User: The target is UPF0235 protein DSZ00_09175, from Gammaproteobacteria.

Target sequence: MSQWYRRDGDDLILLLRIQPRAGRDGFGEILDGYRKLRIKAPPVDGKANDYLVRFLAKKLGVARSAVRIEQGQTGRNKRIRIRNLSRLPELD

Starting antibody Fv, numbered sequentially along each chain: VH: QVQLVETGGGLVQPGGSLRLSCEASEITLRSYMMTWVRQAPGKGLEWVSLIFLDGDISLSDSLKGRFTVSRDNSKNTMNLEMNSLRAGDTAVYYCARGDERFNPALDVWGQGTTVTVSS VL: AIQLTQSPSSLSASVGDRVTITCQATHDINDDLNWYQQKPGKAPKLLIYDATNLHTGVPSRFSGSGFGTTFTFTISSLQPEDIATYFCHQYEPEEEIFGPGTKVEIK

Backbone model:
Amino acid sequence: MSQWYRRDGDDLILLLRIQPRAGRDGFGEILDGYRKLRIKAPPVDGKANDYLVRFLAKKLGVARSAVRIEQGQTGRNKRIRIRNLSRLPELD
Amino acid sequence: QVQLVETGGGLVQPGGSLRLSCEASEITLRSYMMTWVRQAPGKGLEWVSLIFLDGDISLSDSLKGRFTVSRDNSKNTMNLEMNSLRAGDTAVYYCARGDERFNPALDVWGQGTTVTVSS
Amino acid sequence: AIQLTQSPSSLSASVGDRVTITCQATHDINDDLNWYQQKPGKAPKLLIYDATNLHTGVPSRFSGSGFGTTFTFTISSLQPEDIATYFCHQYEPEEEIFGPGTKVEIK
């Protein structure tokens, strides 16, 4: 059973393991409660986190301001809050 | 069958106001990204506004200050308030639903409602 | 901001011809490119999503390809009912982006 996301009131919490410098953006397998997310951005500075926020906002159909990295700003394992998202859209 | 129906179009003078409504059947609008798109006679598609799943709104820069978009979940409608209308706002106005997938293609469109701004 | 261009702006072809339309993005958008058909007097209709995937109920003569910045839409054998304008489309958070359209007519 996947536990990589849960509701927190009106919000959704995602647990993602980020793989930077990928050839293609996309969600991957779930391991230890984290869902892998490949992104093309390099693993340096705030640019990778900005790329991640933009990618998630696009994929989840939410405003960029609705996506907040709560934990793991500098690490691969991130806890991400999505404001006012009632359900997770279908992933490819 | 999923349907979107736009209403509220008509003839209006420059400087006037109009309120368009998009009513959905067979789906709950809150569960989808919803978009207004317009098309002037003989022209291409022009994005007007978007309501995100989180409820935030984005509006085309050229229309800020004149147009307002909202959603009424109790009536299952999306509305477009248009003020200070100009001849350049003459178009067919469509509402469209974003796909359930992460790349929100607009997979359901209404038939459109026509707004004509003329003196 | 990303811009989309389409070529050609219009074309005429005979029934049965292979028709190809190109969409160009100013930045890499992976496969996040959709195609719509708009018949005269009608609302647009989704044909292809994510560059290559045929939307439910769309005839198999329609196809798409591409990744990155260059995308191709193909009608393998043009039919009379395919007279329409075809638009490429990309969603970017905060805005929807449409190509200018390609008008397809029958000779």

All structures and binding outcomes here come from computation, not measurement.

The first trial is VL Asp32→Lys. This CDR-L1 aspartate forms salt bridges with target Lys58 and Lys59. What happens?

Model: Predicted affinity decreases sharply, and no reliable pose emerges. A positive side chain facing two lysines probably turns attraction into repulsion.

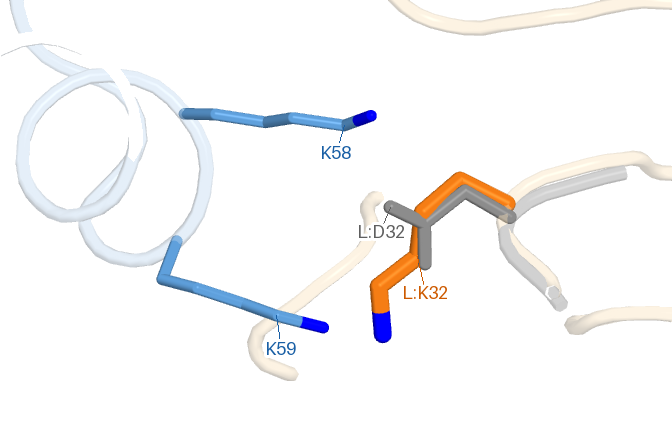
VL Asp32→Lys near target Lys58 and Lys59, with old side chains gray, new ones orange and target residues blue. Dashes in these pictures mark polar contacts in a single prediction; the discussion ignores those that don't recur across predictions.

User: Next come VH Phe102→Glu and VL Asp28→Leu. Phe102, in CDR-H3, rests against target Lys59, Leu60 and Pro89 through Leu91, while Asp28 pairs with target Lys40.

Model: Computed binding goes far down, leaving the pose uncertain. Losing either the aromatic packing or the charge pair could be responsible.

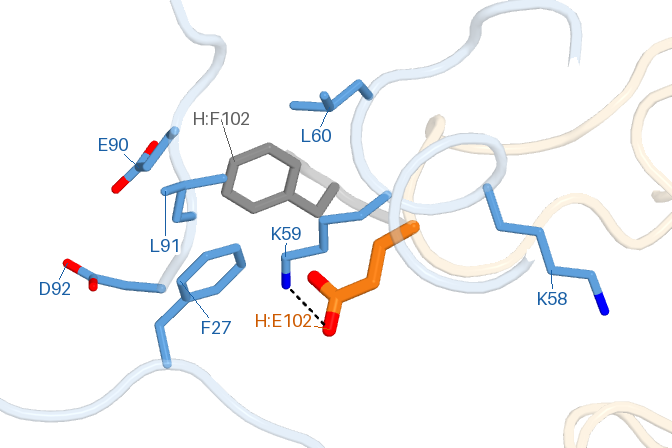
VH Phe102→Glu amid target Lys59, Leu60, Glu90 and Leu91.

User: What about VH Ser31→Asp with VH Phe52→Leu? Ser31 hydrogen-bonds through its backbone to target Arg87, and Phe52, in CDR-H2, covers target Gly61, Val62 and Ala63.

Model: Predicted affinity is higher, and this becomes the working design. Leu52 covers the same residues, while Asp31 only grazes target Ser86 and Arg87. VL Glu94 gains contact with target Ala63, and VH Phe102 leaves target Leu60. Leucine may fit this patch more comfortably, though neither replacement is tested alone.

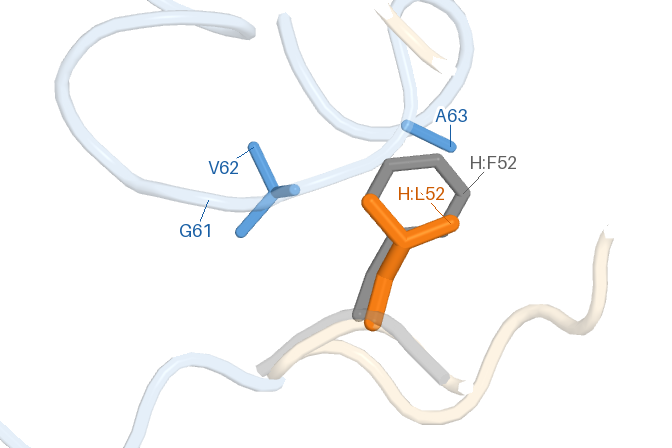
VH Phe52→Leu against target Gly61, Val62 and Ala63.

User: In CDR-L3, take VL Pro93→Val and Glu94→Ser. Pro93 lies against target Ala57, Lys58 and Arg64; Glu94 touches target Ala63 and hydrogen-bonds to the Arg64 backbone.

Model: Predicted affinity decreases. Val93 keeps Ala57 and Lys58 but loses Arg64, and Ser94 finds no lasting partner. VH Asp54 and Asp56 also lose their salt bridges to target Arg83, suggesting that this loop helps position the neighboring chain.

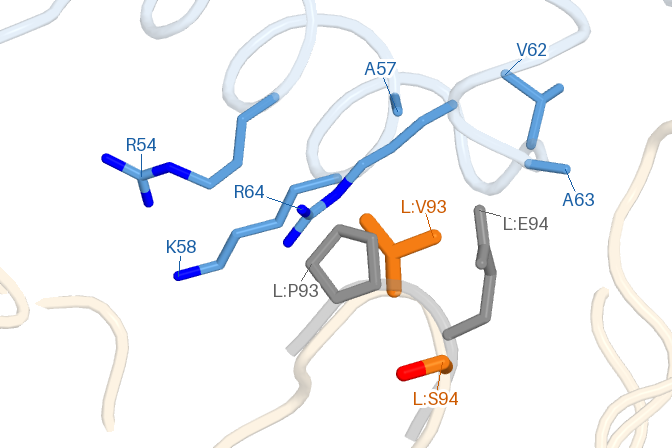
VL Pro93→Val and Glu94→Ser near target Ala57, Lys58, Ala63 and Arg64.

User: And VH Arg30→Tyr with VH Asp54→Val? Arg30 just brushes target Asn84. Asp54 touches target Val62 and Ala66, hydrogen-bonds to Ala63 and Asn84, and pairs with Arg83.

Model: Computed binding goes down, and the pose shifts. Tyr30 makes no stable contact, and Val54 keeps only Val62. New contacts elsewhere, including VL Asp31 with target Lys40, apparently cannot offset the lost polar bonds and reduced CDR-H2 packing.

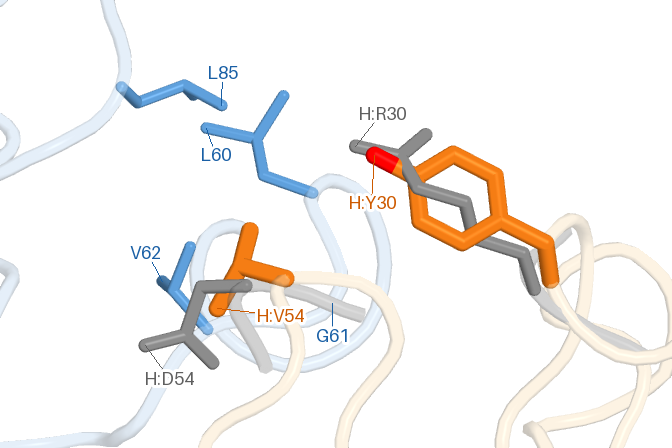
VH Asp54→Val and Arg30→Tyr, with the old binder overlaid on the new pose, showing target Gly61, Val62 and Leu85.

User: How does VL Glu94→Phe fare alone? The glutamate contacts target Ala63 and the Arg64 backbone.

Model: Predicted affinity is much lower, with no dependable pose. A phenyl ring cannot reproduce the glutamate's hydrogen bond, and its bulk may add to the cost.

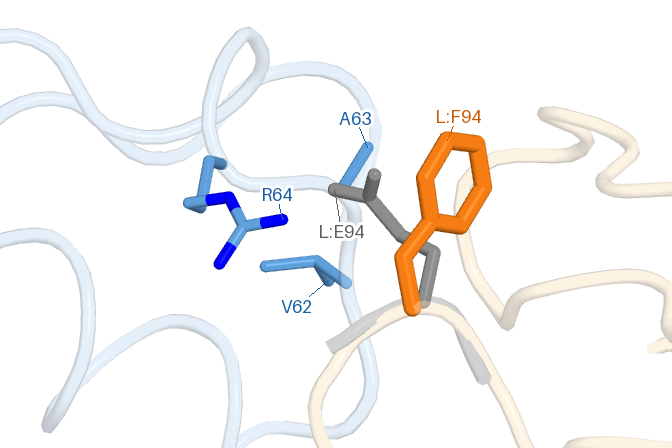
VL Glu94→Phe overlaid on the earlier pose, beside target Val62, Ala63 and Arg64.

User: Now VH Leu52→Ala with VH Phe102→Gln. Leu52 spans target Gly61 through Ala63, and Phe102 leans on target Pro89.

Model: Computed binding goes down steeply, and the complex cannot be placed reliably. Both replacements remove hydrophobic surface, a plausible cause, but their shares are unknown.

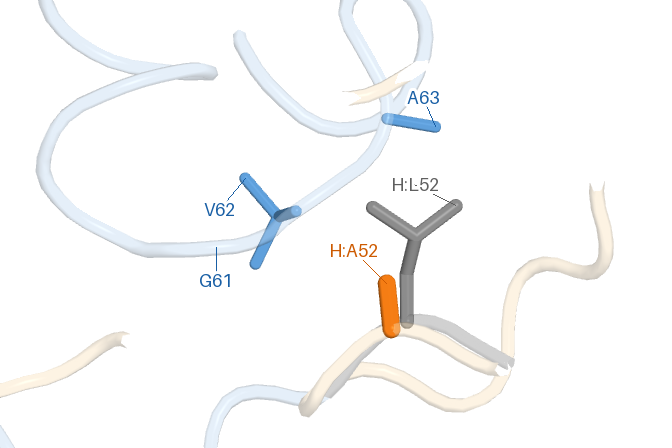
VH Leu52→Ala overlaid on the earlier pose, by target Gly61, Val62 and Ala63.

User: Consider VH Phe102→Gly with VL Pro93→Trp. Phe102 touches target Pro89; Pro93 meets target Ala57 and Lys58 and bonds through its backbone to Arg64.

Model: Predicted affinity decreases greatly, again without a trustworthy pose. Glycine may loosen CDR-H3, while tryptophan may crowd the spot occupied by the compact proline.

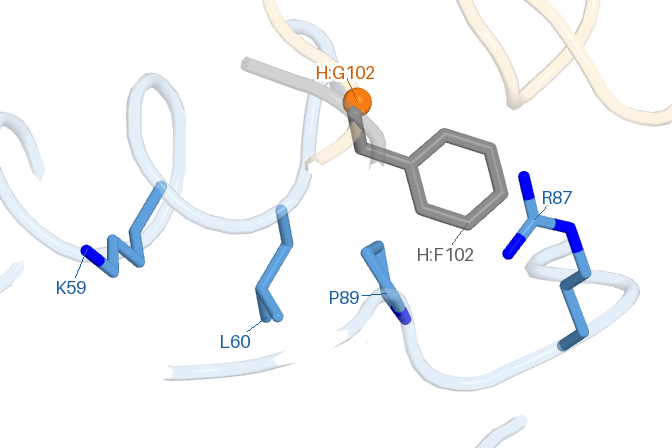
VH Phe102→Gly near target Lys59, Leu60, Arg87 and Pro89.

User: What follows from VH Asp56→Lys and VL Glu94→Ala? Both old residues touch target Ala63. Asp56 also pairs with target Arg83, and Glu94 bonds to the target's Arg64 backbone.

Model: Predicted affinity is far lower. Lys56 retains Ala63, but Arg83 loses its salt bridges to both VH 54 and 56. Ala94 has no persistent contact, and VL Pro93 loses its bond to Arg64. Charge repulsion and a missing hydrogen bond probably both contribute.

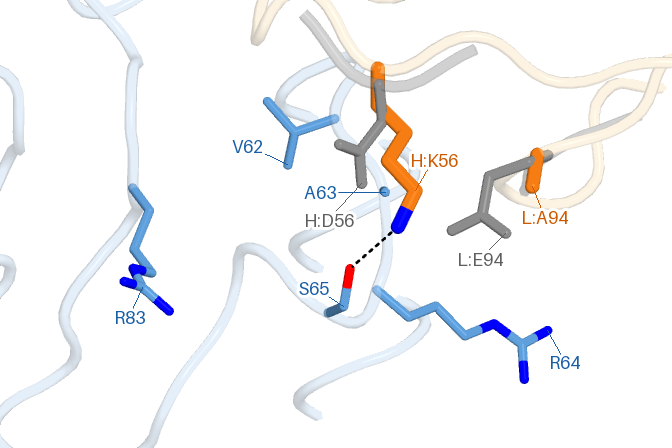
VH Asp56→Lys and VL Glu94→Ala around target Ala63, Arg64 and Arg83.

User: In CDR-L1, take VL Asp28→Ile and Asp31→Asn. Asp28 forms a salt bridge with target Lys40, while Asp31 skims target Arg24.

Model: Computed binding goes down by a wide margin. Neither new residue holds on to the target, and VH Leu52 slips off target Gly61. Removing two negative charges likely weakens attraction to this basic region.

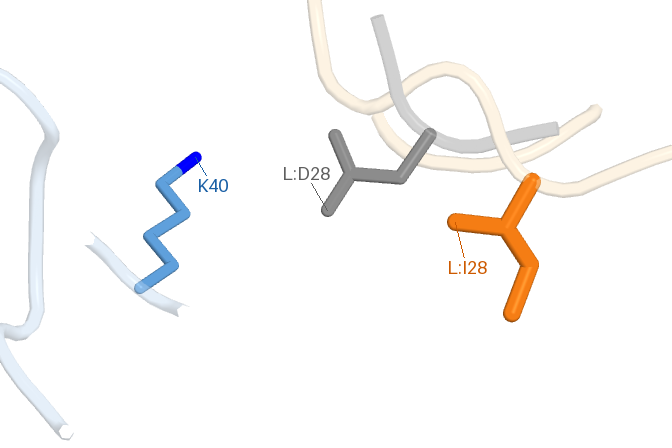
VL Asp28→Ile near target Lys40.

User: What about VL Asp32→Gln? In the working design, the aspartate lies against target Lys58 and pairs with its charge.

Model: There is a large decrease in predicted affinity, and the pose is unresolved. Since neutral glutamine fares poorly, as lysine does, the negative charge itself appears important.

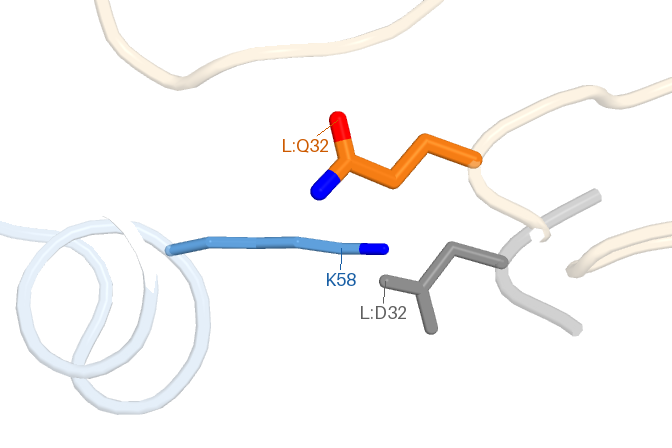
VL Asp32→Gln beside target Lys58.

User: Next is VH Pro104→Phe. This CDR-H3 proline has no consistent contact with the target.

Model: Computed binding goes up, so Phe104 joins the working design. The ring settles against target Leu60 and Gly61, probably adding nonpolar contact on a surface the proline leaves unused.

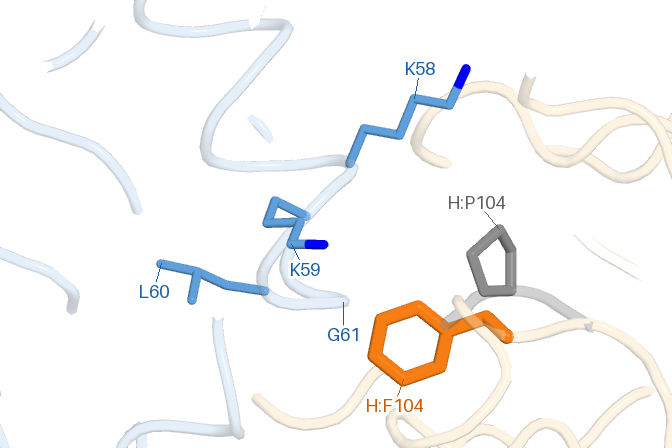
VH Pro104→Phe beside target Lys58, Lys59, Leu60 and Gly61.

User: And VH Asp54→Leu with VH Asp56→Gln? Both aspartates pair with target Arg83 and contact target Ala63; Asp54 also touches target Val62, Ala66 and Asn84.

Model: Predicted affinity is much lower, and no convincing pose appears. Arg83 is left without either acidic partner, and the leucine side chain offers no hydrogen bond, which may explain the drop.

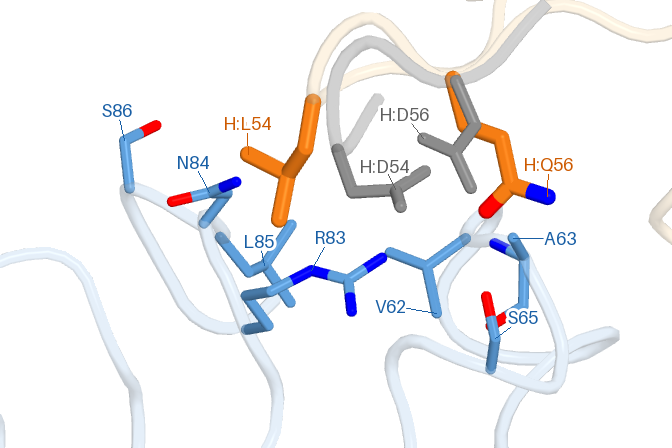
VH Asp54→Leu and Asp56→Gln overlaid on the earlier pose, near target Val62, Ala63, Arg83 and Asn84.

User: How about VH Met33→Ile with VH Asp54→Asn? Met33 touches target Gly61, and Asp54 makes those same contacts, including the Arg83 salt bridge.

Model: Predicted affinity increases, and both replacements enter the working design. Ile33 stays on Gly61. Asn54 hydrogen-bonds to the Arg83 backbone and nestles against target Val62, Asn84 and Leu85. VH Asp31, Leu53 and Glu100 gain contacts with target Arg87, Pro89 and Glu90, respectively. Position 54 seems to need a small polar group more than a charge, though Ile33 may share the credit.

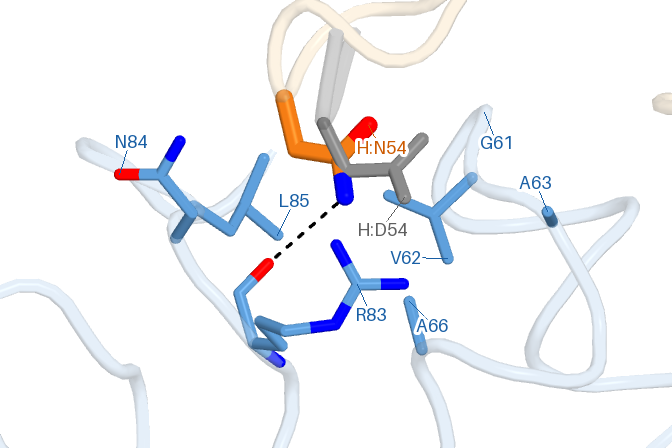
VH Asp54→Asn among target Val62, Arg83, Asn84 and Leu85.

User: Now VH Leu52→Asp and VL Asp31→Tyr. Leu52 covers target Gly61 through Ala63, and VL Asp31 currently pairs with target Arg24.

Model: Computed binding goes down. Asp52 touches Val62 and bonds to the Ala63 backbone but gives up Gly61. Tyr31 trades the salt bridge for packing and a hydrogen bond with Arg24. VH contacts with target Leu85, Arg87 and Pro89 also drop away, so the new bonds seem insufficient compensation.

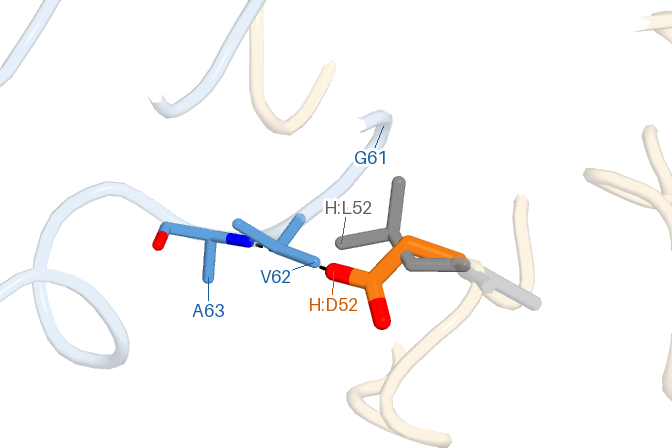
VH Leu52→Asp by target Gly61, Val62 and Ala63.

User: What happens with VH Ile33→Pro and VH Glu100→Val? Ile33 touches target Gly61. Glu100 pairs with target Arg87, lies against Pro89 and Glu90, and bonds to the Glu90 backbone.

Model: Predicted affinity decreases substantially. Pro33 loses contact, and Val100 touches only Gly61. VH Arg101 gains a salt bridge with Glu90, but VH Phe104 leaves target Leu60. The loss of Glu100's polar bonds or distortion by the proline could account for it.

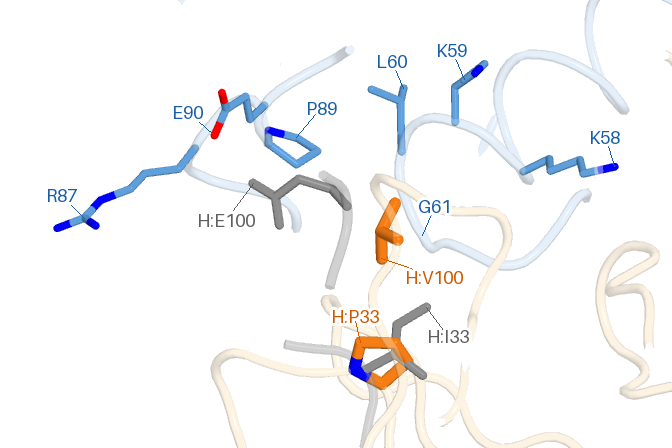
VH Glu100→Val and Ile33→Pro near target Gly61, Arg87, Pro89 and Glu90.

User: Which design is best overall, and what does this target want?

Model: The best carries VH Ser31→Asp, Met33→Ile, Phe52→Leu, Asp54→Asn and Pro104→Phe, with VL unchanged. Its predicted affinity is much higher than the starting design's, and its interface is modelled with confidence.

Final sequence: VH: QVQLVETGGGLVQPGGSLRLSCEASEITLRDYIMTWVRQAPGKGLEWVSLILLNGDISLSDSLKGRFTVSRDNSKNTMNLEMNSLRAGDTAVYYCARGDERFNFALDVWGQGTTVTVSS VL: AIQLTQSPSSLSASVGDRVTITCQATHDINDDLNWYQQKPGKAPKLLIYDATNLHTGVPSRFSGSGFGTTFTFTISSLQPEDIATYFCHQYEPEEEIFGPGTKVEIK

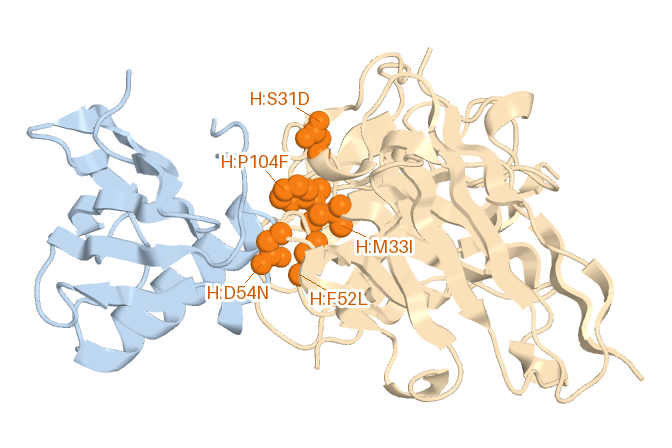
The whole final complex, with the target pale blue, the binder pale orange and changed side chains as orange spheres.

The predictions favor nonpolar side chains over target Leu60 through Ala63: phenylalanine at VH 104, leucine at VH 52 and isoleucine at VH 33. They favor acids facing the surrounding basic residues, most clearly VL Asp32 at target Lys58, along with VL Asp31 at Arg24, VH Asp56 at Arg83, and VH Asp31 and Glu100 at Arg87. Backbone hydrogen bonds to the target come from VH Asn54 at Arg83 and VL Glu94 at Arg64, beside the compact VL Pro93.

They disfavor removing the charge at VL 32 or putting phenylalanine at VL 94. With less certainty, because these replacements come in pairs, they also disfavor hydrophobic residues at VH 54 or VL 28, alanine or aspartate at VH 52, lysine at VH 56, and giving up the ring of VH Phe102.